The surface this binder covers, on a PhnB-like domain-containing protein from Siphonobacter, has two main parts: an exposed loop rich in proline and methionine, and the face of the neighboring strands. The binder is a helical miniprotein of 94 residues. Its structures and binding outcomes all come from computation, and none has been checked by experiment.

Target sequence: MAQIKAYLMFGGNCLEAMTFYKQCFGGEFDCMTYENSPMPIPDDVRSKIMHSRLKNHSLELMAADDVQHKSVHSGNMVTLNITCGSQEEIKRIFKGLSQGGRVTMPLQDTFWGSKFGTLTDKYGIKWMLNCD

Starting binder sequence: SQDYKNVAMDELEDGFADELHRILRRTFRKHLRRRGISLDELEADMDELQRELDAAKTKEDKLLLLLGAQSRNFAKFDFSPKQMREFNEDFRNQ

Predicted complex (target, then binder):
């Protein structure tokens, strides 16, 4: 059965961002820097993240730092959706993700009986959160 | 085998990229075979990597291509922290 998973690319701040997401979502974080590669490592690449993963019982997020391009742009085409299991969870995660970022739609009740909000976090990733 | 990690960029032999590419492909084959994963996607990626290496102009650009290939294949094939460490050790022993 096919699945979709998000893989985030950063320009050098992947570790900071994934640490922030761990604070928001909880779970186990693992990573490997380019420093651990057996190949020669340019000085400006050594500390960058070659691969990382944040995983808990309900979500998985993967990310790395892009070493082949000069810049990374978030754009406006993609928003990641989190369906939360409780009112407490959506309020906690929304508040956490919004720190240092910008709330684009405050958490509010919808006409169909759910709670919904949107934000752009401090790393430029767009999120929408919902809870029935 | 030679430890490329400590070699200065300007000391790399002209054939270094092809050698690292062969080691990278062989080491991924070993790990995917051990896990029972089909090699088809790996082989396609490694063939494209060769084309990219042939087109690259500098030693640094070739090295960034090789490092990027290691990164994306760890992601594509869902390598765990333990598997990544074992990969690096096997790579060094080539």
């Amino acid at each position: 059965m096919a699945q979709i998973k998000a893989y985030l690319m950063f320009g050098g701040n992947c570790l900071e961002a994934m640490t922030f997401y761990k604070q928001c979502f909880g779970g186990e974080f693992d990573c490997m820097t380019y420093e651990n590669s057996p190949m020669p490592i340019p000085d400006d690449v050594r500390s960058k993240i070659m691969h990382s993963r944040l995983k808990n019982h309900s979500l998985e997020l993967m990310a790395a730092d892009d070493v082949q391009h000069k810049s990374v742009h978030s754009g406006n085409m993609v928003t990641l959706n989190i369906t939360c299991g409780s009112q407490e969870e959506i309020k906690r995660i929304f508040k956490g993700l919004s720190q240092g970022g910008r709330v684009t739609m405050p958490l509010q009740d919808t006409f169909w009986g759910s709670k919904f909000g949107t934000l752009t976090d401090k790393y430029g990733i767009k999120w929408m959160l919902n809870c029935d | 085998s030679q430890d490329y990690k400590n070699v200065a960029m300007d000391e790399l032999e002209d054939g270094f990229a092809d050698e690292l590419h062969r080691i990278l492909r062989r080491t991924f084959r070993k790990h995917l075979r051990r896990r029972g994963i089909s090699l088809d996607e790996l082989e396609a990626d490694m063939d494209e990597l060769q084309r990219e290496l042939d087109a690259a102009k500098t030693k640094e650009d070739k090295l960034l291509l090789l490092l990027g290939a290691q990164s994306r294949n760890f992601a594509k094939f869902d390598f765990s922290p333990k598997q990544m460490r074992e990969f690096n050790e096997d790579f060094r022993n080539q």

At the start, the binder's fourth helix lies along the target's Y34, M39 and M50, its fifth helix meets target M32 and P38, and its N-terminal region reaches target P40 and P42. Each round mutates the running best, initially this design, and is compared with it. Mutated positions always belong to the binder.

Round 1 pairs D3→E with L66→I, and the variant's predicted grip on the target is looser than before. Position 3, in the first helix, gives up a faint contact with target P38. Position 66, in the fourth helix, still meets target M39. Isoleucine branches close to the backbone and suits helices less well than leucine, which may matter, but the contacts explain little.

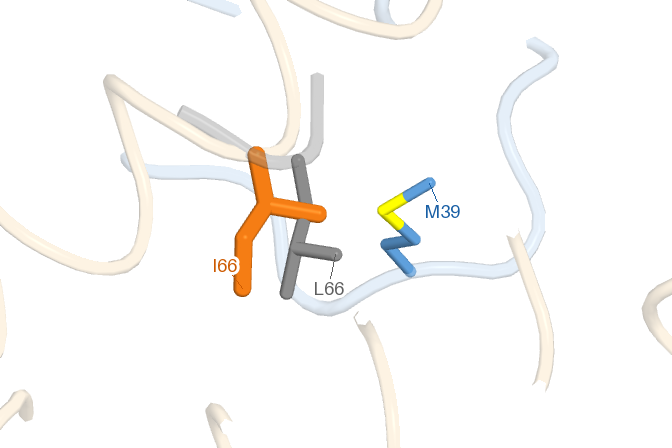
L66→I beside target M39, with the old side chain gray, the new one orange and target residues blue. Dashes in these pictures mark polar contacts in a single prediction; the text counts only contacts that most of the models share.

For round 2, consider L64→M and L67→V, which are predicted to worsen binding greatly. The model cannot place this variant reliably. Both positions are in the fourth helix, but L64 only grazes the target, whereas L67 nestles among target Y34, M39 and I41. The shorter valine plausibly leaves that hydrophobic patch underfilled.

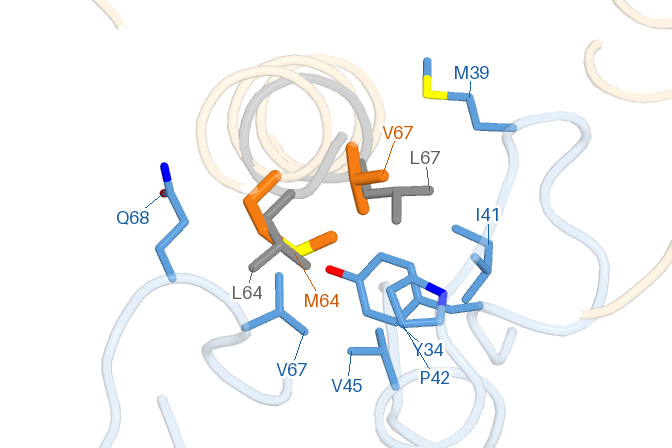
L67→V and L64→M near target Y34, M39, I41 and V67.

In round 3, the combination of L63→M, F74→L and N88→L appears in the model to impair binding severely. Position 63 shifts from target P40 and P42 to M39 and P40, and the smaller residue at 74 still reaches target M50. In the fifth helix, leucine cannot make N88's hydrogen bond to the target's N36 backbone, and binder R92 loses its bond there too. Added nonpolar contact with target M32 may be poor compensation, though no single mutation can be blamed.

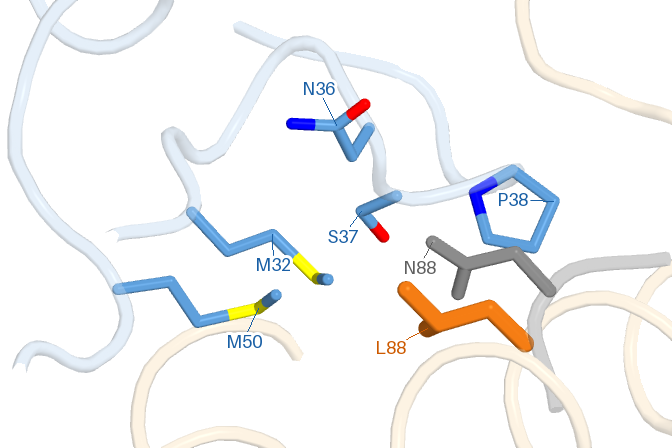
N88→L among target M32, N36 and P38.

Given Y4→W and E43→D in round 4, the model expects improved binding. Position 4, in the first helix, rests against target P40 before and after, while position 43, in the third, stays clear of the target. Aromatic faces stack well on proline, so the broader tryptophan is the likelier contributor, although the contacts show no gain and binder R92 loses its hydrogen bond. Both mutations enter the running best.

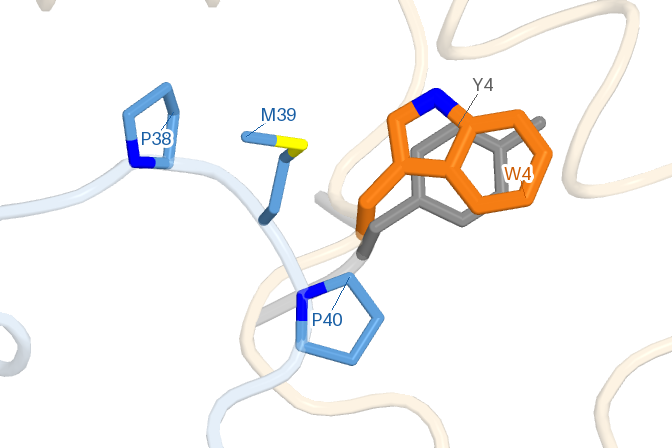
Y4→W beside target P38, M39 and P40.

Swapping in L12→A, E60→D and L64→S in round 5 is predicted to leave a much weaker binder. Aspartate removes a close approach of like charges with target D44, and serine replaces a nonpolar contact with target V67 by a hydrogen bond to its backbone. However, alanine in the binder's loop no longer reaches target P40, and binder W4 loses that proline too. Stripping away hydrophobic cover probably outweighs any electrostatic relief.

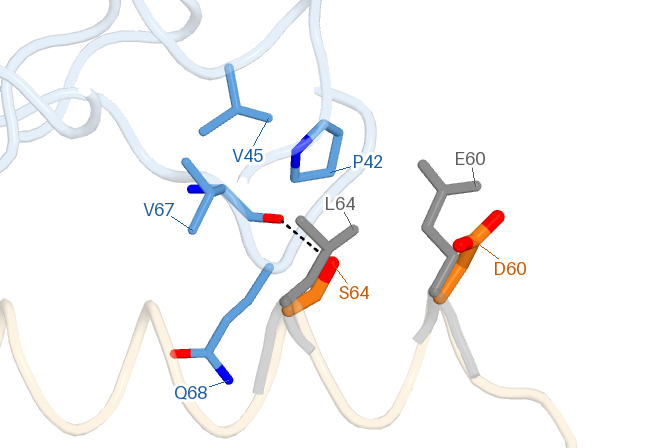
L64→S and E60→D near target P42, V45, V67 and Q68.

Round 6 brings A8→S and L63→M, and the modeled grip is about as tight as before. Position 8 makes no lasting contact either way. The flexible methionine again trades target P42 for M39, while binder M9 settles against target P40 and P42. This looks like an even exchange of nonpolar contacts, and neither mutation is kept.

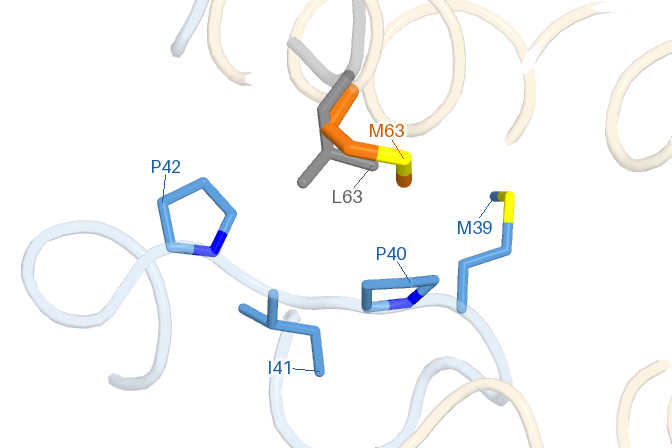
L63→M alongside target residues M39 to P42.

Round 7 takes Q70→K, F74→D and R92→K, which the model expects to worsen binding sharply. No trustworthy bound arrangement emerges, so only the old contacts can guide us. In the fourth helix, Q70 hydrogen-bonds to target S37 and lies against M39 and M50, while F74 covers target M50 and H51. Burying charges beside those methionines would probably be costly. Lysine for R92, which touches target P38, is chemically milder.

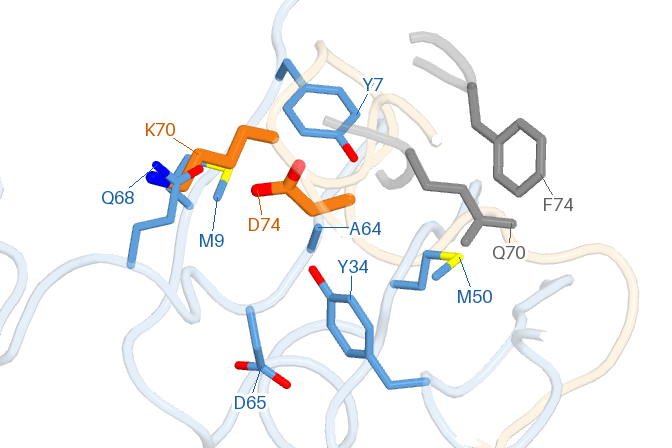
Q70→K and F74→D, overlaid on the earlier design's pose, near target Y7, Y34 and M50.

In round 8, L66→Y with F91→S appears, by prediction, to impair binding heavily. Again the binder's placement is uncertain. L66 and the fifth helix's F91 both touch target M39, and F91 also covers target P38. Serine removes a large nonpolar surface and tyrosine may crowd the space leucine filled; either could unsettle the fit.

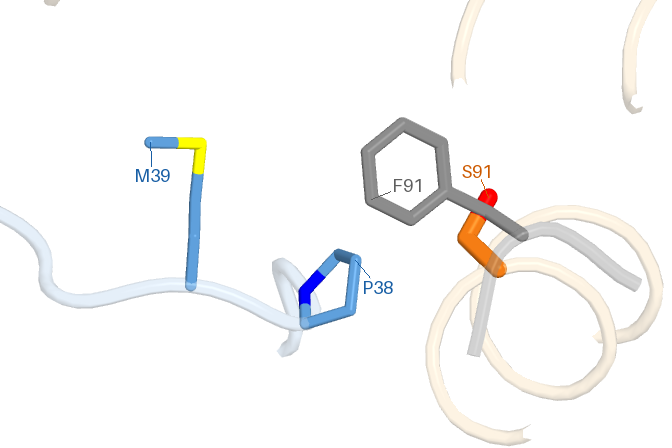
F91→S beside target P38 and M39.

With M9→L and L67→Y in round 9, the model expects greatly diminished binding. Position 9 loses a marginal touch on target P42. The tyrosine spreads along the target loop, hydrogen-bonding to S37 and the backbone of M39 and P40. Meanwhile, binder Q70 loses target S37 and M39, and binder S71 loses target Y34. The large ring seems to win its contacts by displacing its neighbors.

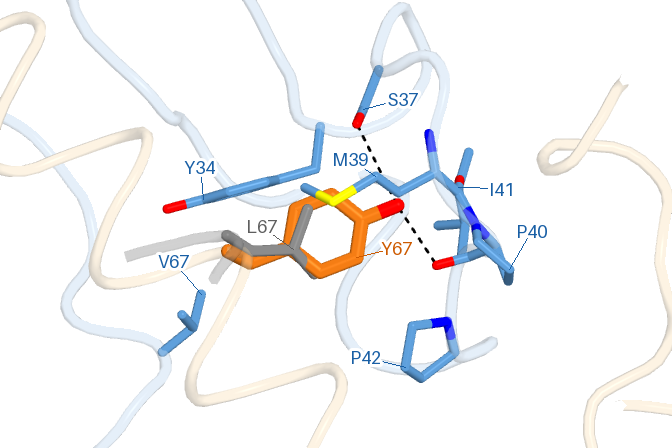
L67→Y among target Y34, S37, M39, P40 and I41.

Introducing F74→L and F91→Y in round 10 should, according to the model, make a far weaker binder. Leucine keeps target M50 but loses H51, while tyrosine retains phenylalanine's contacts with target P38 and M39. Reduced coverage of the strands and a hydroxyl in nonpolar surroundings are both plausible costs, though the visible changes are modest for so large a drop.

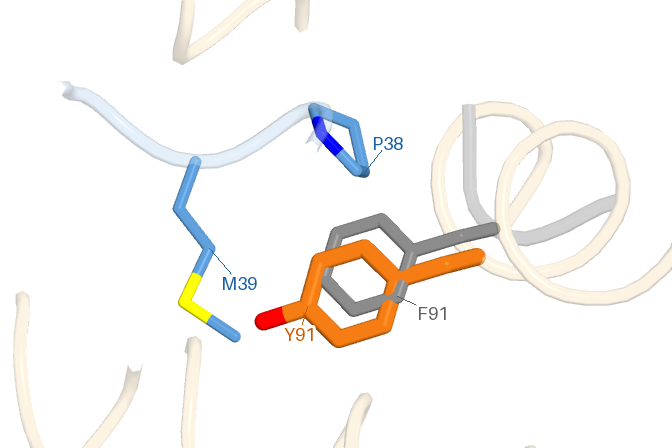
F91→Y next to target P38 and M39.

Round 11 combines H31→N, E60→R and L63→M, and the predicted grip is tighter than before. Position 31, in the second helix, is away from the target. Methionine repeats the rearrangement of round 6, which brought no clear benefit. Arginine, in the fourth helix, turns the repulsion with target D44 into a salt bridge, making it the most likely source of the gain. All three mutations join the running best.

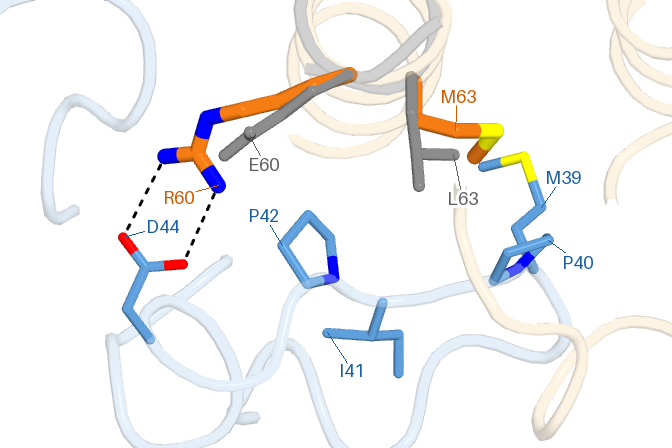
L63→M and E60→R near target M39, P40, P42 and D44.

For round 12, consider Q70→A and F91→H, computed to worsen binding markedly. Alanine cannot hydrogen-bond to target S37 and only brushes M39 and M50. Histidine keeps target P38 but loses M39, as does binder L66. New hydrogen bonds form elsewhere, yet they apparently cannot make up for uncovering that methionine.

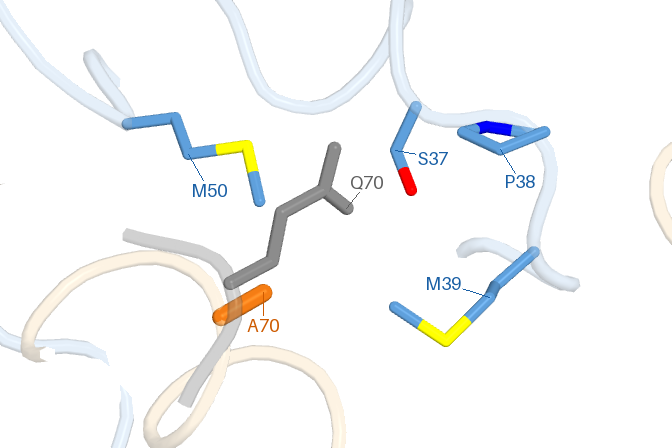
Q70→A near target S37, M39 and M50.

In round 13, M63→H with L67→Y appears in the model to impair binding greatly. Histidine holds target P40 but lets go of M39. Tyrosine again hydrogen-bonds to the target loop's backbone, and binder Q70 again loses target S37 and M39. Seeing this with a different companion mutation strengthens the inference that tyrosine is too bulky here.

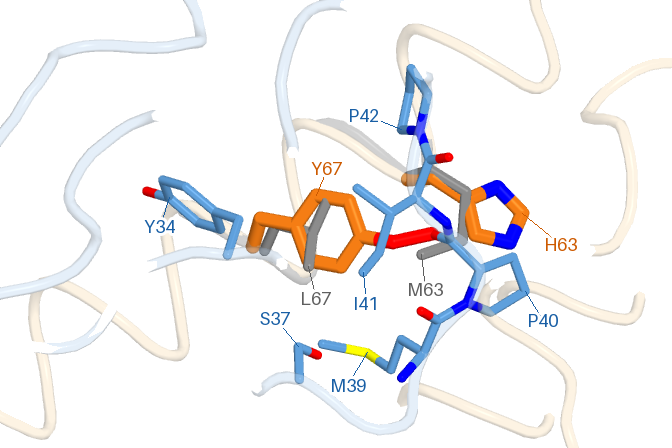
L67→Y and M63→H along target Y34, S37, M39 and P40.

Given S1→T, L12→K and F74→I in round 14, the model expects diminished binding. Position 1 stays free of the target, and position 12 loses a slight contact with target P40. Isoleucine keeps target H51 but misses M50, the reverse of leucine in round 10. Phenylalanine's ring may be needed to span both.

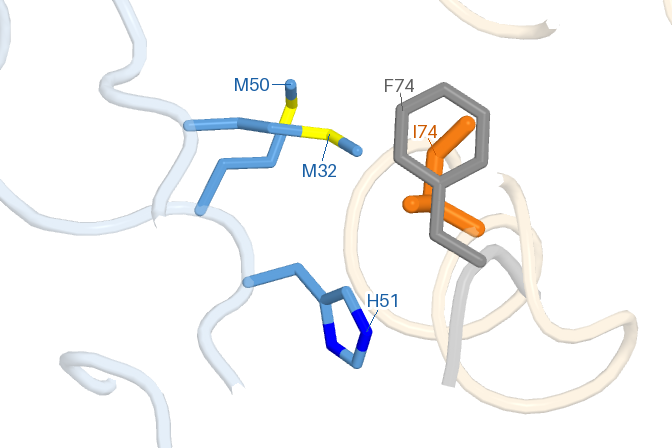
F74→I beside target M32, M50 and H51.

Swapping in R60→Y and R92→L in round 15 leaves a weaker binder in the prediction. Leucine preserves the contact with target P38. Tyrosine lies against target P42 and hydrogen-bonds to D44, but the salt bridge is gone. A neutral donor seems a poorer partner for this aspartate than a positive charge, although the change at 92 may contribute.

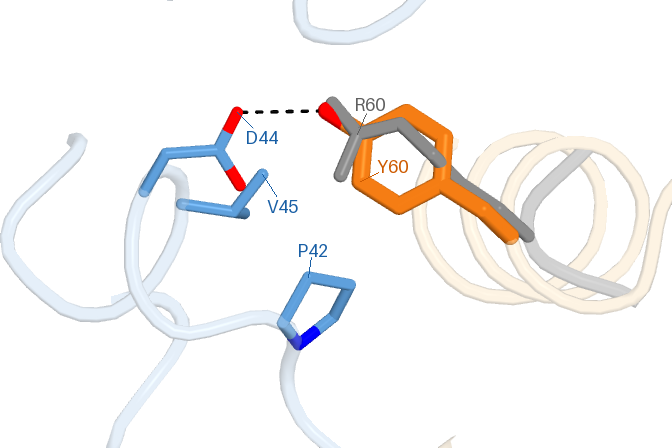
R60→Y near target P42, D44 and V45.

Round 16 tries E52→Q, N73→V and P81→S, and the computed grip is essentially no tighter or looser. Positions 52 and 73, in the third and fourth helices, do not engage the target. At the start of the fifth helix, serine retains only a trace of proline's contact with target D30, suggesting that this edge matters little. The running best stands.

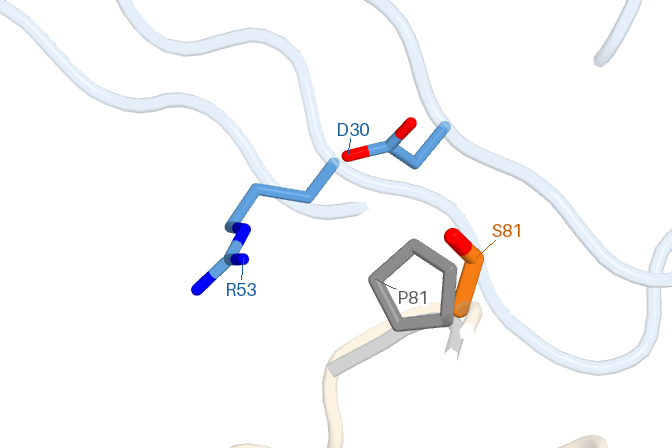
P81→S beside target D30 and R53.

Round 17 takes M9→G, L65→V and F91→Y, which are expected to worsen binding. Glycine abandons target P40 and P42 and may make the binder's loop floppier. Position 65 still just skims target Q68, and tyrosine again keeps target P38 and M39. Losing the methionine is the clearest cost, but the tyrosine has now featured in two predicted declines.

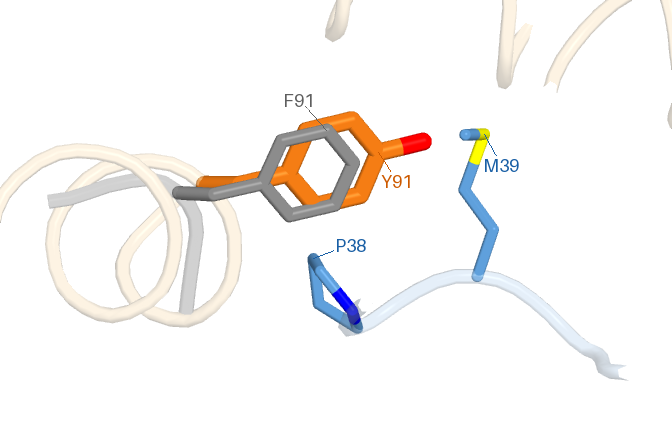
F91→Y against target P38 and M39.

In round 18, K5→E with V7→I appears to have little effect on modeled binding. In the first helix, K5's hydrogen bond to the target's E35 backbone gives way to contact with target P38, including a backbone-to-backbone hydrogen bond. Position 7 remains at the fringe of target P40. One peripheral attachment seems to substitute for another, and neither mutation is retained.

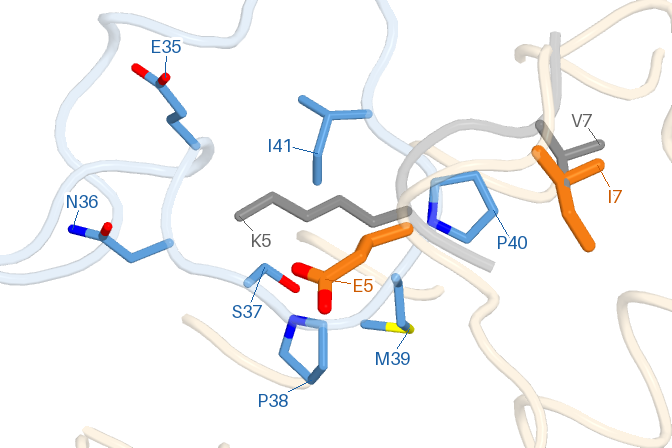
K5→E and V7→I along target residues E35 to I41.

The best design overall comes from round 11 and carries Y4→W, H31→N, E43→D, E60→R and L63→M. It is predicted to bind far better than the starting design, with a confidently modeled interface.

Final binder sequence: SQDWKNVAMDELEDGFADELHRILRRTFRKNLRRRGISLDELDADMDELQRELDAAKTKRDKMLLLLGAQSRNFAKFDFSPKQMREFNEDFRNQ

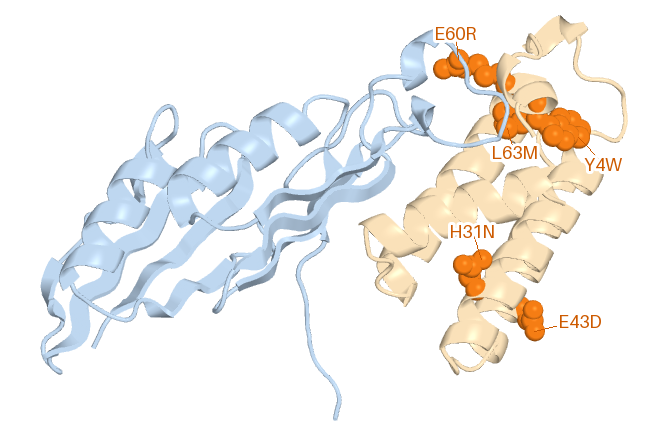
The final complex, with the target pale blue, the binder pale orange and side chains that differ from the start as orange spheres.

For this target, the predictions favor a close nonpolar wrap around the loop from P38 to P42. On the binder, that means leucine at 66 and 67, phenylalanine at 91, tryptophan at 4, and methionine or leucine at 63, with support from M9. Over the target's strands, they favor phenylalanine at 74, spanning M50 and H51. The preferred polar partners are binder Q70 for target S37, binder N88 for the target's N36 backbone, and arginine at 60 opposite target D44. Binder S71, never varied, adds a hydrogen bond to the target's M50 backbone.

Because mutations always come in groups, each preference is an inference. Still, the predictions argue against shrinking the central hydrophobic side chains, placing charges beside the target's methionines, or forcing in a ring at 67 that displaces Q70. Peripheral binder positions such as 5, 7, 8, 52, 73 and 81 look more forgiving.